A nanobody against a DivIVA domain-containing protein from Micromonospora

The surface that the nanobody covered on this Micromonospora DivIVA domain-containing protein was formed by two stretches of chain, one near the amino terminus and one in the latter half. Together they offered a mixture of hydrophobic and positively charged side chains, on strands and loops.

Target sequence: MPVDALPNFTIVLRGYDPAQVDAVVRRAAEARVSTDPAQRSAVLSELSNTRLLVKFRGYDRSQVDDYLRQVTNLLR

Starting nanobody: QVQLQESGGGLVQAGGSLRLSCAASGRTFGITDMAWFRQTPGKEREFVAAIDLSSGDTLYADSVKGRLTISRGNAKNTVSLQMNVLKPDDTAVYYCAAIGSDGYSDVDYWGQGTQVTVSS

All structures and effects described here were computed rather than measured, with each effect resting on how a structure prediction model rated the interface. Residues are numbered sequentially along each chain, not by an antibody scheme.

In the starting model, the target's Phe56 lay against the nanobody's Asp33, Ala35, Phe37, Ala50 and Ile99, and its Leu13 against Phe47 and Leu59. The nanobody's Asp33 and Asp52 formed salt bridges with target Arg57, while Tyr104 and Ser105 in CDR3 reached target Arg14 and residues 53 to 56. Each trial mutated the working design, the best one so far, and was compared with it.

The first trial combined L59I in CDR2 with D106Q in CDR3 and was predicted to weaken binding. Leu59 had packed against the target's Val12, Leu13 and Arg57, whereas Asp106 had only grazed its Arg14. The variant could not be placed on the target with confidence. Moving the branch of the side chain at 59 may have spoiled the fit, but the lost charge at 106 could also have contributed.

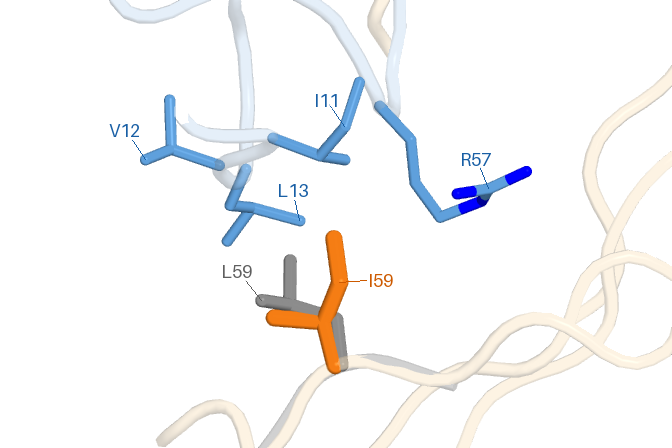
L59I beside target Ile11, Val12, Leu13 and Arg57, with the old side chain gray, the new one orange and target residues blue. These views use one predicted model apiece and draw its polar contacts as dashes; only those that persist from model to model count as bonds in the text.

D33V, in CDR1, brought a predicted loss. Asp33 had both rested on the target's Phe56 and paired with its Arg57, and the valine variant had no reliable binding pose. Valine could offer a hydrophobic surface to the ring but nothing to the charge, which suggested that this position needed its polar group.

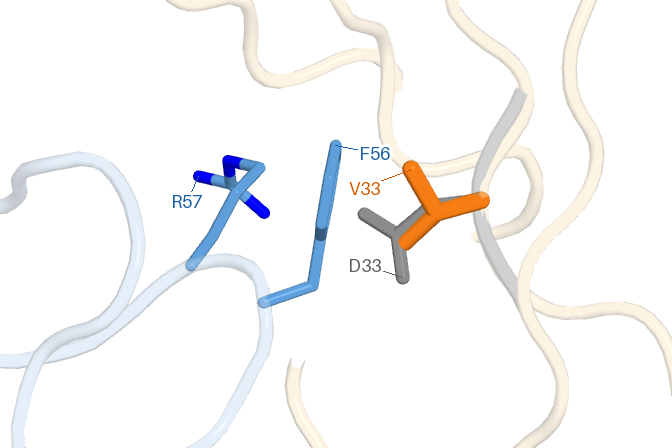
D33V, laid onto the earlier pose, with target Phe56 and Arg57.

S105N, in CDR3, left predicted binding about the same. Like serine, asparagine packed against the target's Val54 and Lys55 and hydrogen-bonded to its Arg14 through the nanobody backbone. A main-chain bond can survive a change of side chain, which probably explained the tolerance. Serine stayed.

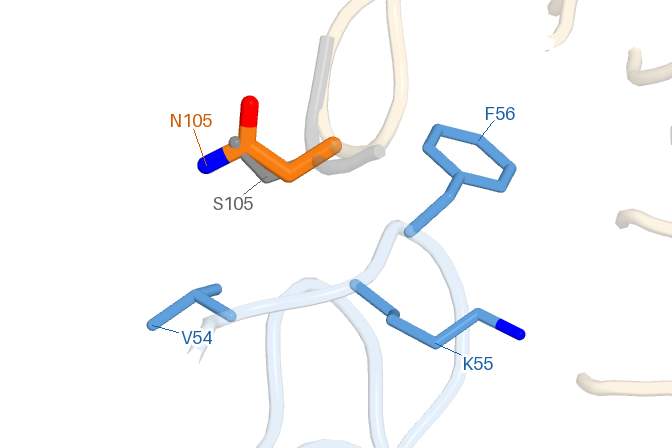
S105N near target Val54, Lys55 and Phe56.

The predicted effect of L59Y was negative. Leucine's packing against target Val12, Leu13 and Arg57 gave way to an uncertain placement of the whole nanobody. Tyrosine's long, rigid ring may have been a poor match for a site that accommodated a compact aliphatic group.

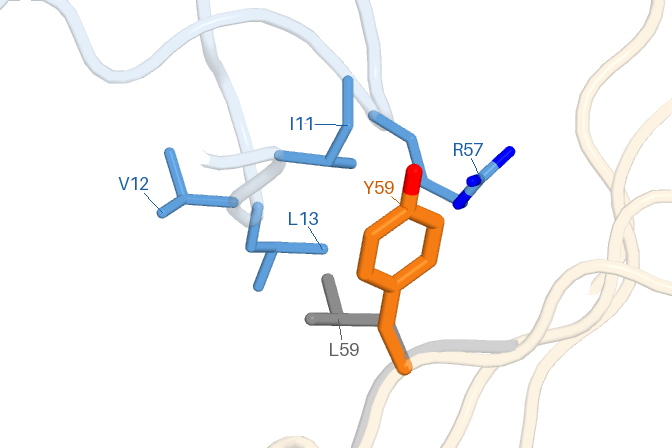
L59Y, laid onto the earlier pose, with target Ile11, Val12, Leu13 and Arg57.

L59N was predicted to weaken binding as well, and again no dependable pose emerged. Asparagine is close to leucine in shape, but would have brought a polar amide against the target's Val12 and Leu13. Taken together, the trials at 59 suggested that both shape and hydrophobic character mattered.

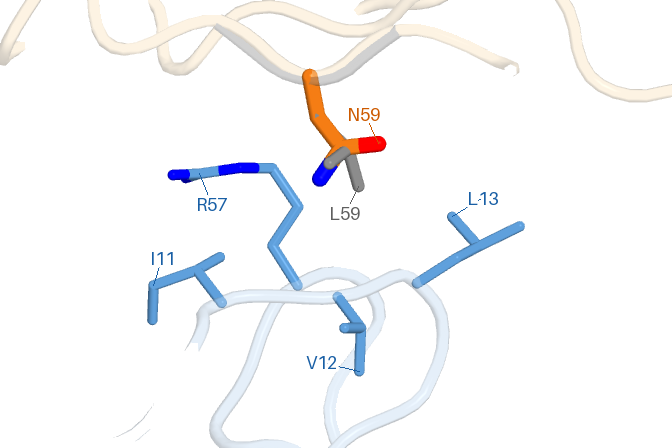
L59N, laid onto the earlier pose, with target Ile11, Val12, Leu13 and Arg57.

I99T, in CDR3, gave a large predicted gain and was carried into the working design. Threonine packed against the target's Phe56, as isoleucine had, but the pose shifted. The nanobody's Asp33 and Asp52 lost their salt bridges to target Arg57, and Ala50 lost contact with Phe56. Instead, Asp33 packed against target Lys55 and hydrogen-bonded to the backbone of Phe56 and Arg57. The smaller side chain at 99 may have made room for this loop to settle differently against the nanobody.

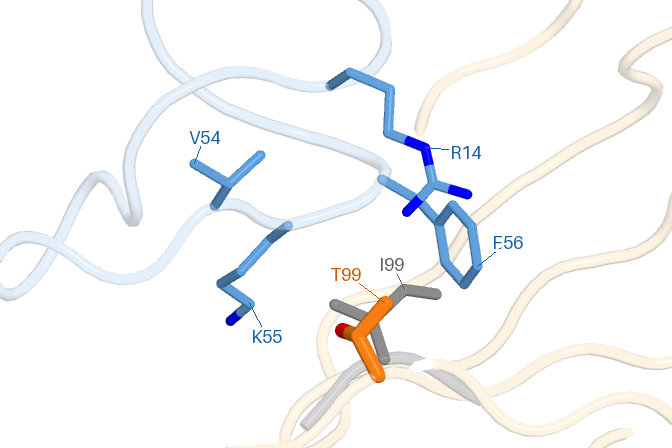
I99T, with the old binder laid onto the new pose, near target Arg14, Val54, Lys55 and Phe56.

T32M, in CDR1, was predicted to strengthen binding and joined the working design. Thr32 had packed against the target's Leu53, and methionine kept that contact while also reaching Lys55. Its longer, flexible side chain plausibly covered more nonpolar surface, since lysine presents a hydrocarbon stem beneath its charged tip.

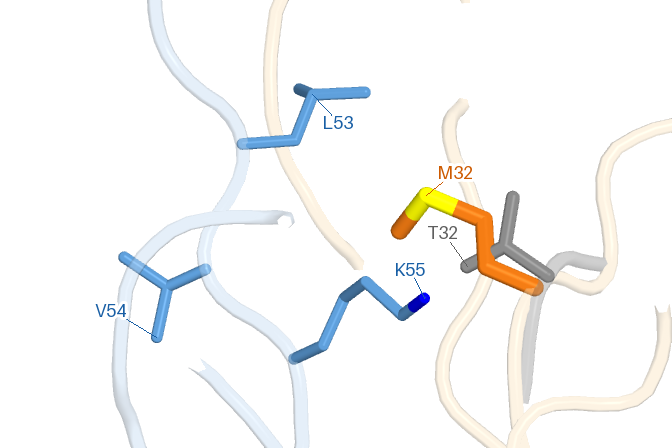
T32M against target Leu53, Val54 and Lys55.

D108W, in CDR3, produced a large predicted loss. In the working design, Asp108 had formed a salt bridge with the target's Arg14. Tryptophan packed against Leu13 and Arg14 instead, and the pose shifted. The nanobody's Asp33 now paired with Arg14 and its Ala50 met Leu13 and Phe56, but Met32 lost Leu53 and Lys55, and Asp33 also left Lys55. The new packing apparently could not repay the loss of the original charge pair and the CDR1 contacts.

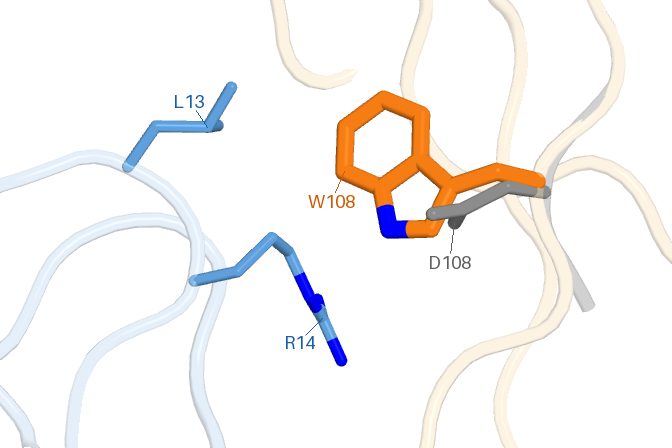
D108W, with the old binder laid onto the new pose, near target Leu13 and Arg14.

T99V and S105H were tried together in CDR3, and the predicted effect was strongly negative. Thr99 had packed against the target's Phe56, while Ser105 by now only brushed its Leu53. The double mutant had no trustworthy pose, so the contacts offered no explanation, and neither mutation could be singled out.

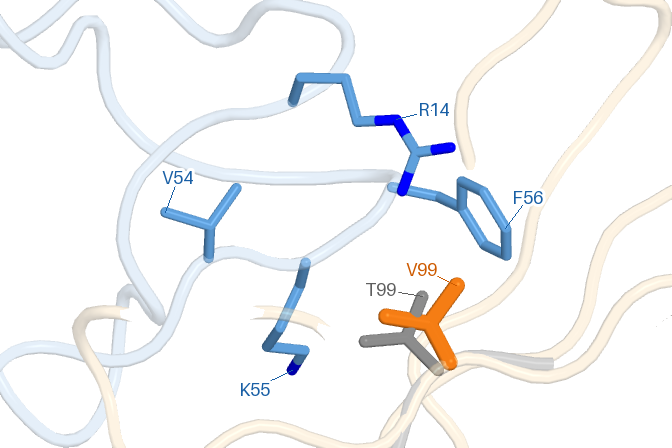
T99V, laid onto the earlier pose, with target Arg14, Val54, Lys55 and Phe56.

T99I, which restored the starting residue, was predicted to weaken binding greatly. Isoleucine still touched the target's Phe56, but the pose shifted, taking the nanobody's Met32 away from Leu53 and Lys55, and its Asp33 away from Lys55. This supported the inference that extra bulk at 99 interfered with the seating of CDR1.

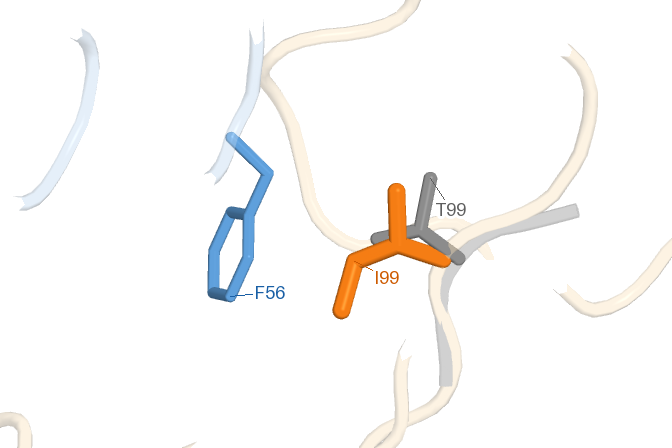
T99I, with the old binder laid onto the new pose, beside target Phe56.

Pairing D52Y in CDR2 with D108E in CDR3 led to a large predicted loss. Asp52 had formed a salt bridge with the target's Lys55, although it also lay near the like charge of target Asp17, and Asp108 had paired with Arg14. The variant's placement was uncertain. Tyrosine removed one acid and glutamate lengthened the other, so either change might have disrupted a charge pair.

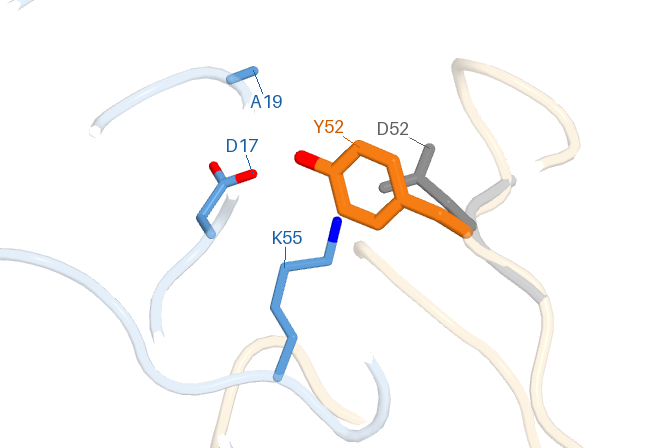
D52Y, laid onto the earlier pose, with target Asp17, Ala19 and Lys55.

S105H alone made no appreciable difference to predicted binding and was not kept. Serine had lightly touched the target's Leu53, and histidine made similarly faint contact with Arg51 and Leu53. The position seemed peripheral, and histidine by itself did not account for the earlier predicted loss alongside T99V.

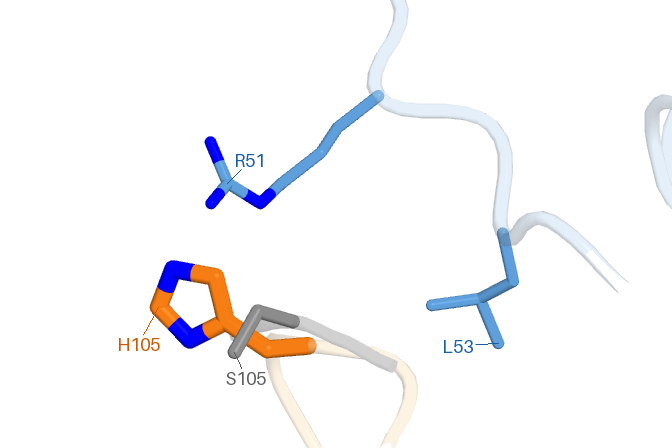
S105H near target Arg51 and Leu53.

D106E and V107R, neighbors in CDR3, together gave a predicted gain, and both entered the working design. Asp106 had packed against the target's Val54 and hydrogen-bonded to its backbone. Glutamate gave up that bond but packed against both Leu53 and Val54, perhaps helped by its extra methylene. Neither valine nor arginine at 107 made a lasting target contact, but an indirect effect on the loop remained possible, so the credit belonged to the pair.

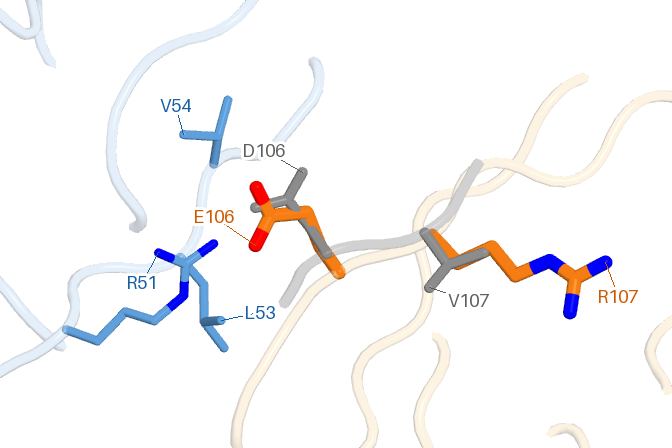
D106E and V107R with target Arg51, Leu53 and Val54.

D52Y with S105A was predicted to weaken binding sharply. Asp52 had held its salt bridge with the target's Lys55, while Ser105 had only skimmed Arg51 and Leu53, and no convincing pose was found for the variant. Since position 105 had tolerated other single changes, replacement of the acid was the likelier cause, although D52Y was never tested alone.

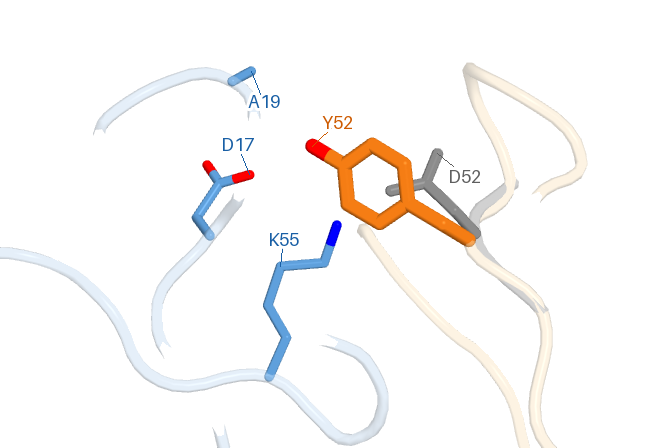
D52Y, laid onto the earlier pose, near target Asp17, Ala19 and Lys55.

For L59Y combined with E106Y, the predicted effect was strongly negative. Leu59 had packed against the target's Ile11, Val12, Leu13 and Arg57, and Glu106 against its Leu53 and Val54. With two aromatic rings in their place, the complex could not be modelled confidently. The result agreed with the earlier predicted loss from L59Y alone and left the role of Tyr106 unresolved.

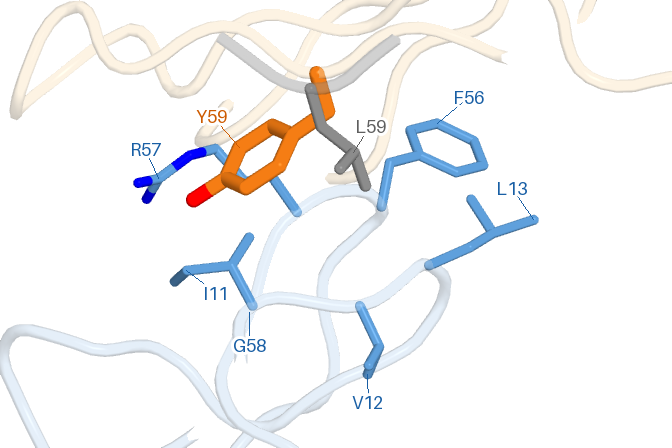
L59Y, laid onto the earlier pose, with target Ile11, Val12, Leu13, Phe56 and Arg57.

T99V alone left predicted binding essentially unchanged, and threonine was retained. Valine kept the contact with the target's Phe56 and added one with Lys55, which also gained a salt bridge from the nanobody's Asp33. Valine is about the size of threonine but lacks its hydroxyl, so size appeared to matter more than polarity here. Why it had fared poorly with S105H, in an earlier working design, remained unexplained.

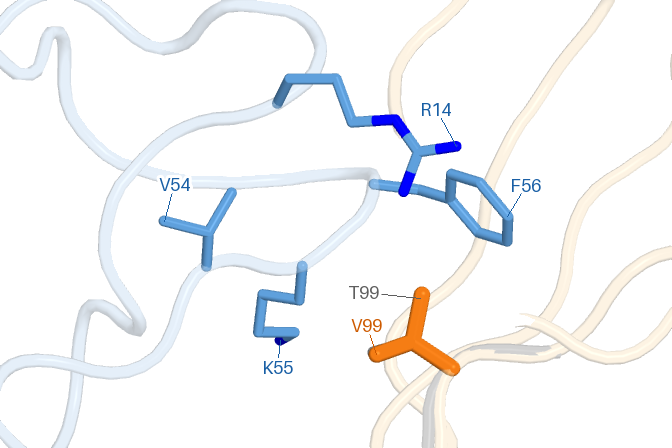
T99V near target Arg14, Val54, Lys55 and Phe56.

The best design overall carried T32M, I99T, D106E and V107R. Its interface was modelled with confidence, and it showed a large predicted gain over the starting nanobody.

Final nanobody: QVQLQESGGGLVQAGGSLRLSCAASGRTFGIMDMAWFRQTPGKEREFVAAIDLSSGDTLYADSVKGRLTISRGNAKNTVSLQMNVLKPDDTAVYYCAATGSDGYSERDYWGQGTQVTVSS

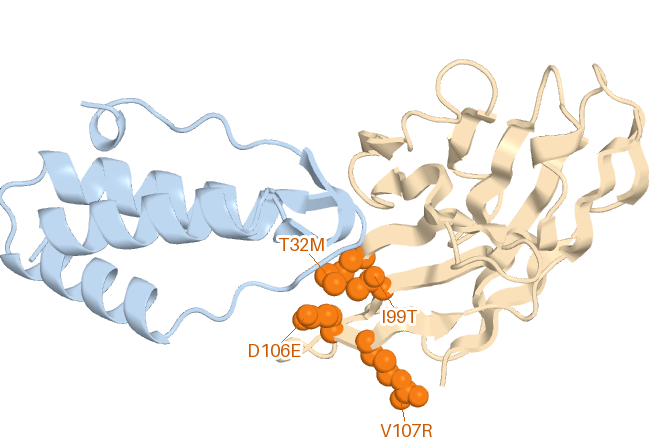
The whole final complex, with the target pale blue, the nanobody pale orange and the side chains that differ from the start as orange spheres.

For this target, the predictions favored enclosing Phe56 with the nanobody's Asp33, Ala35, Phe37, Ala97 and a small branched residue at 99, either threonine or valine. They favored leucine at 59 against the target's Ile11 to Leu13, with Phe47 also meeting Leu13. Longer, flexible side chains suited the target's Leu53 to Lys55: methionine at 32 and glutamate at 106, the latter tested only with Arg107. Three nanobody aspartates supplied key polar contacts, Asp33 to the backbone of target Phe56 and Arg57, Asp52 to Lys55, and Asp108 to Arg14. Position 105 accepted asparagine or histidine as single changes. The predictions disfavored isoleucine at 99, tyrosine or asparagine at 59, valine at 33, tryptophan at 108 and, on the evidence of double mutants only, tyrosine at 52.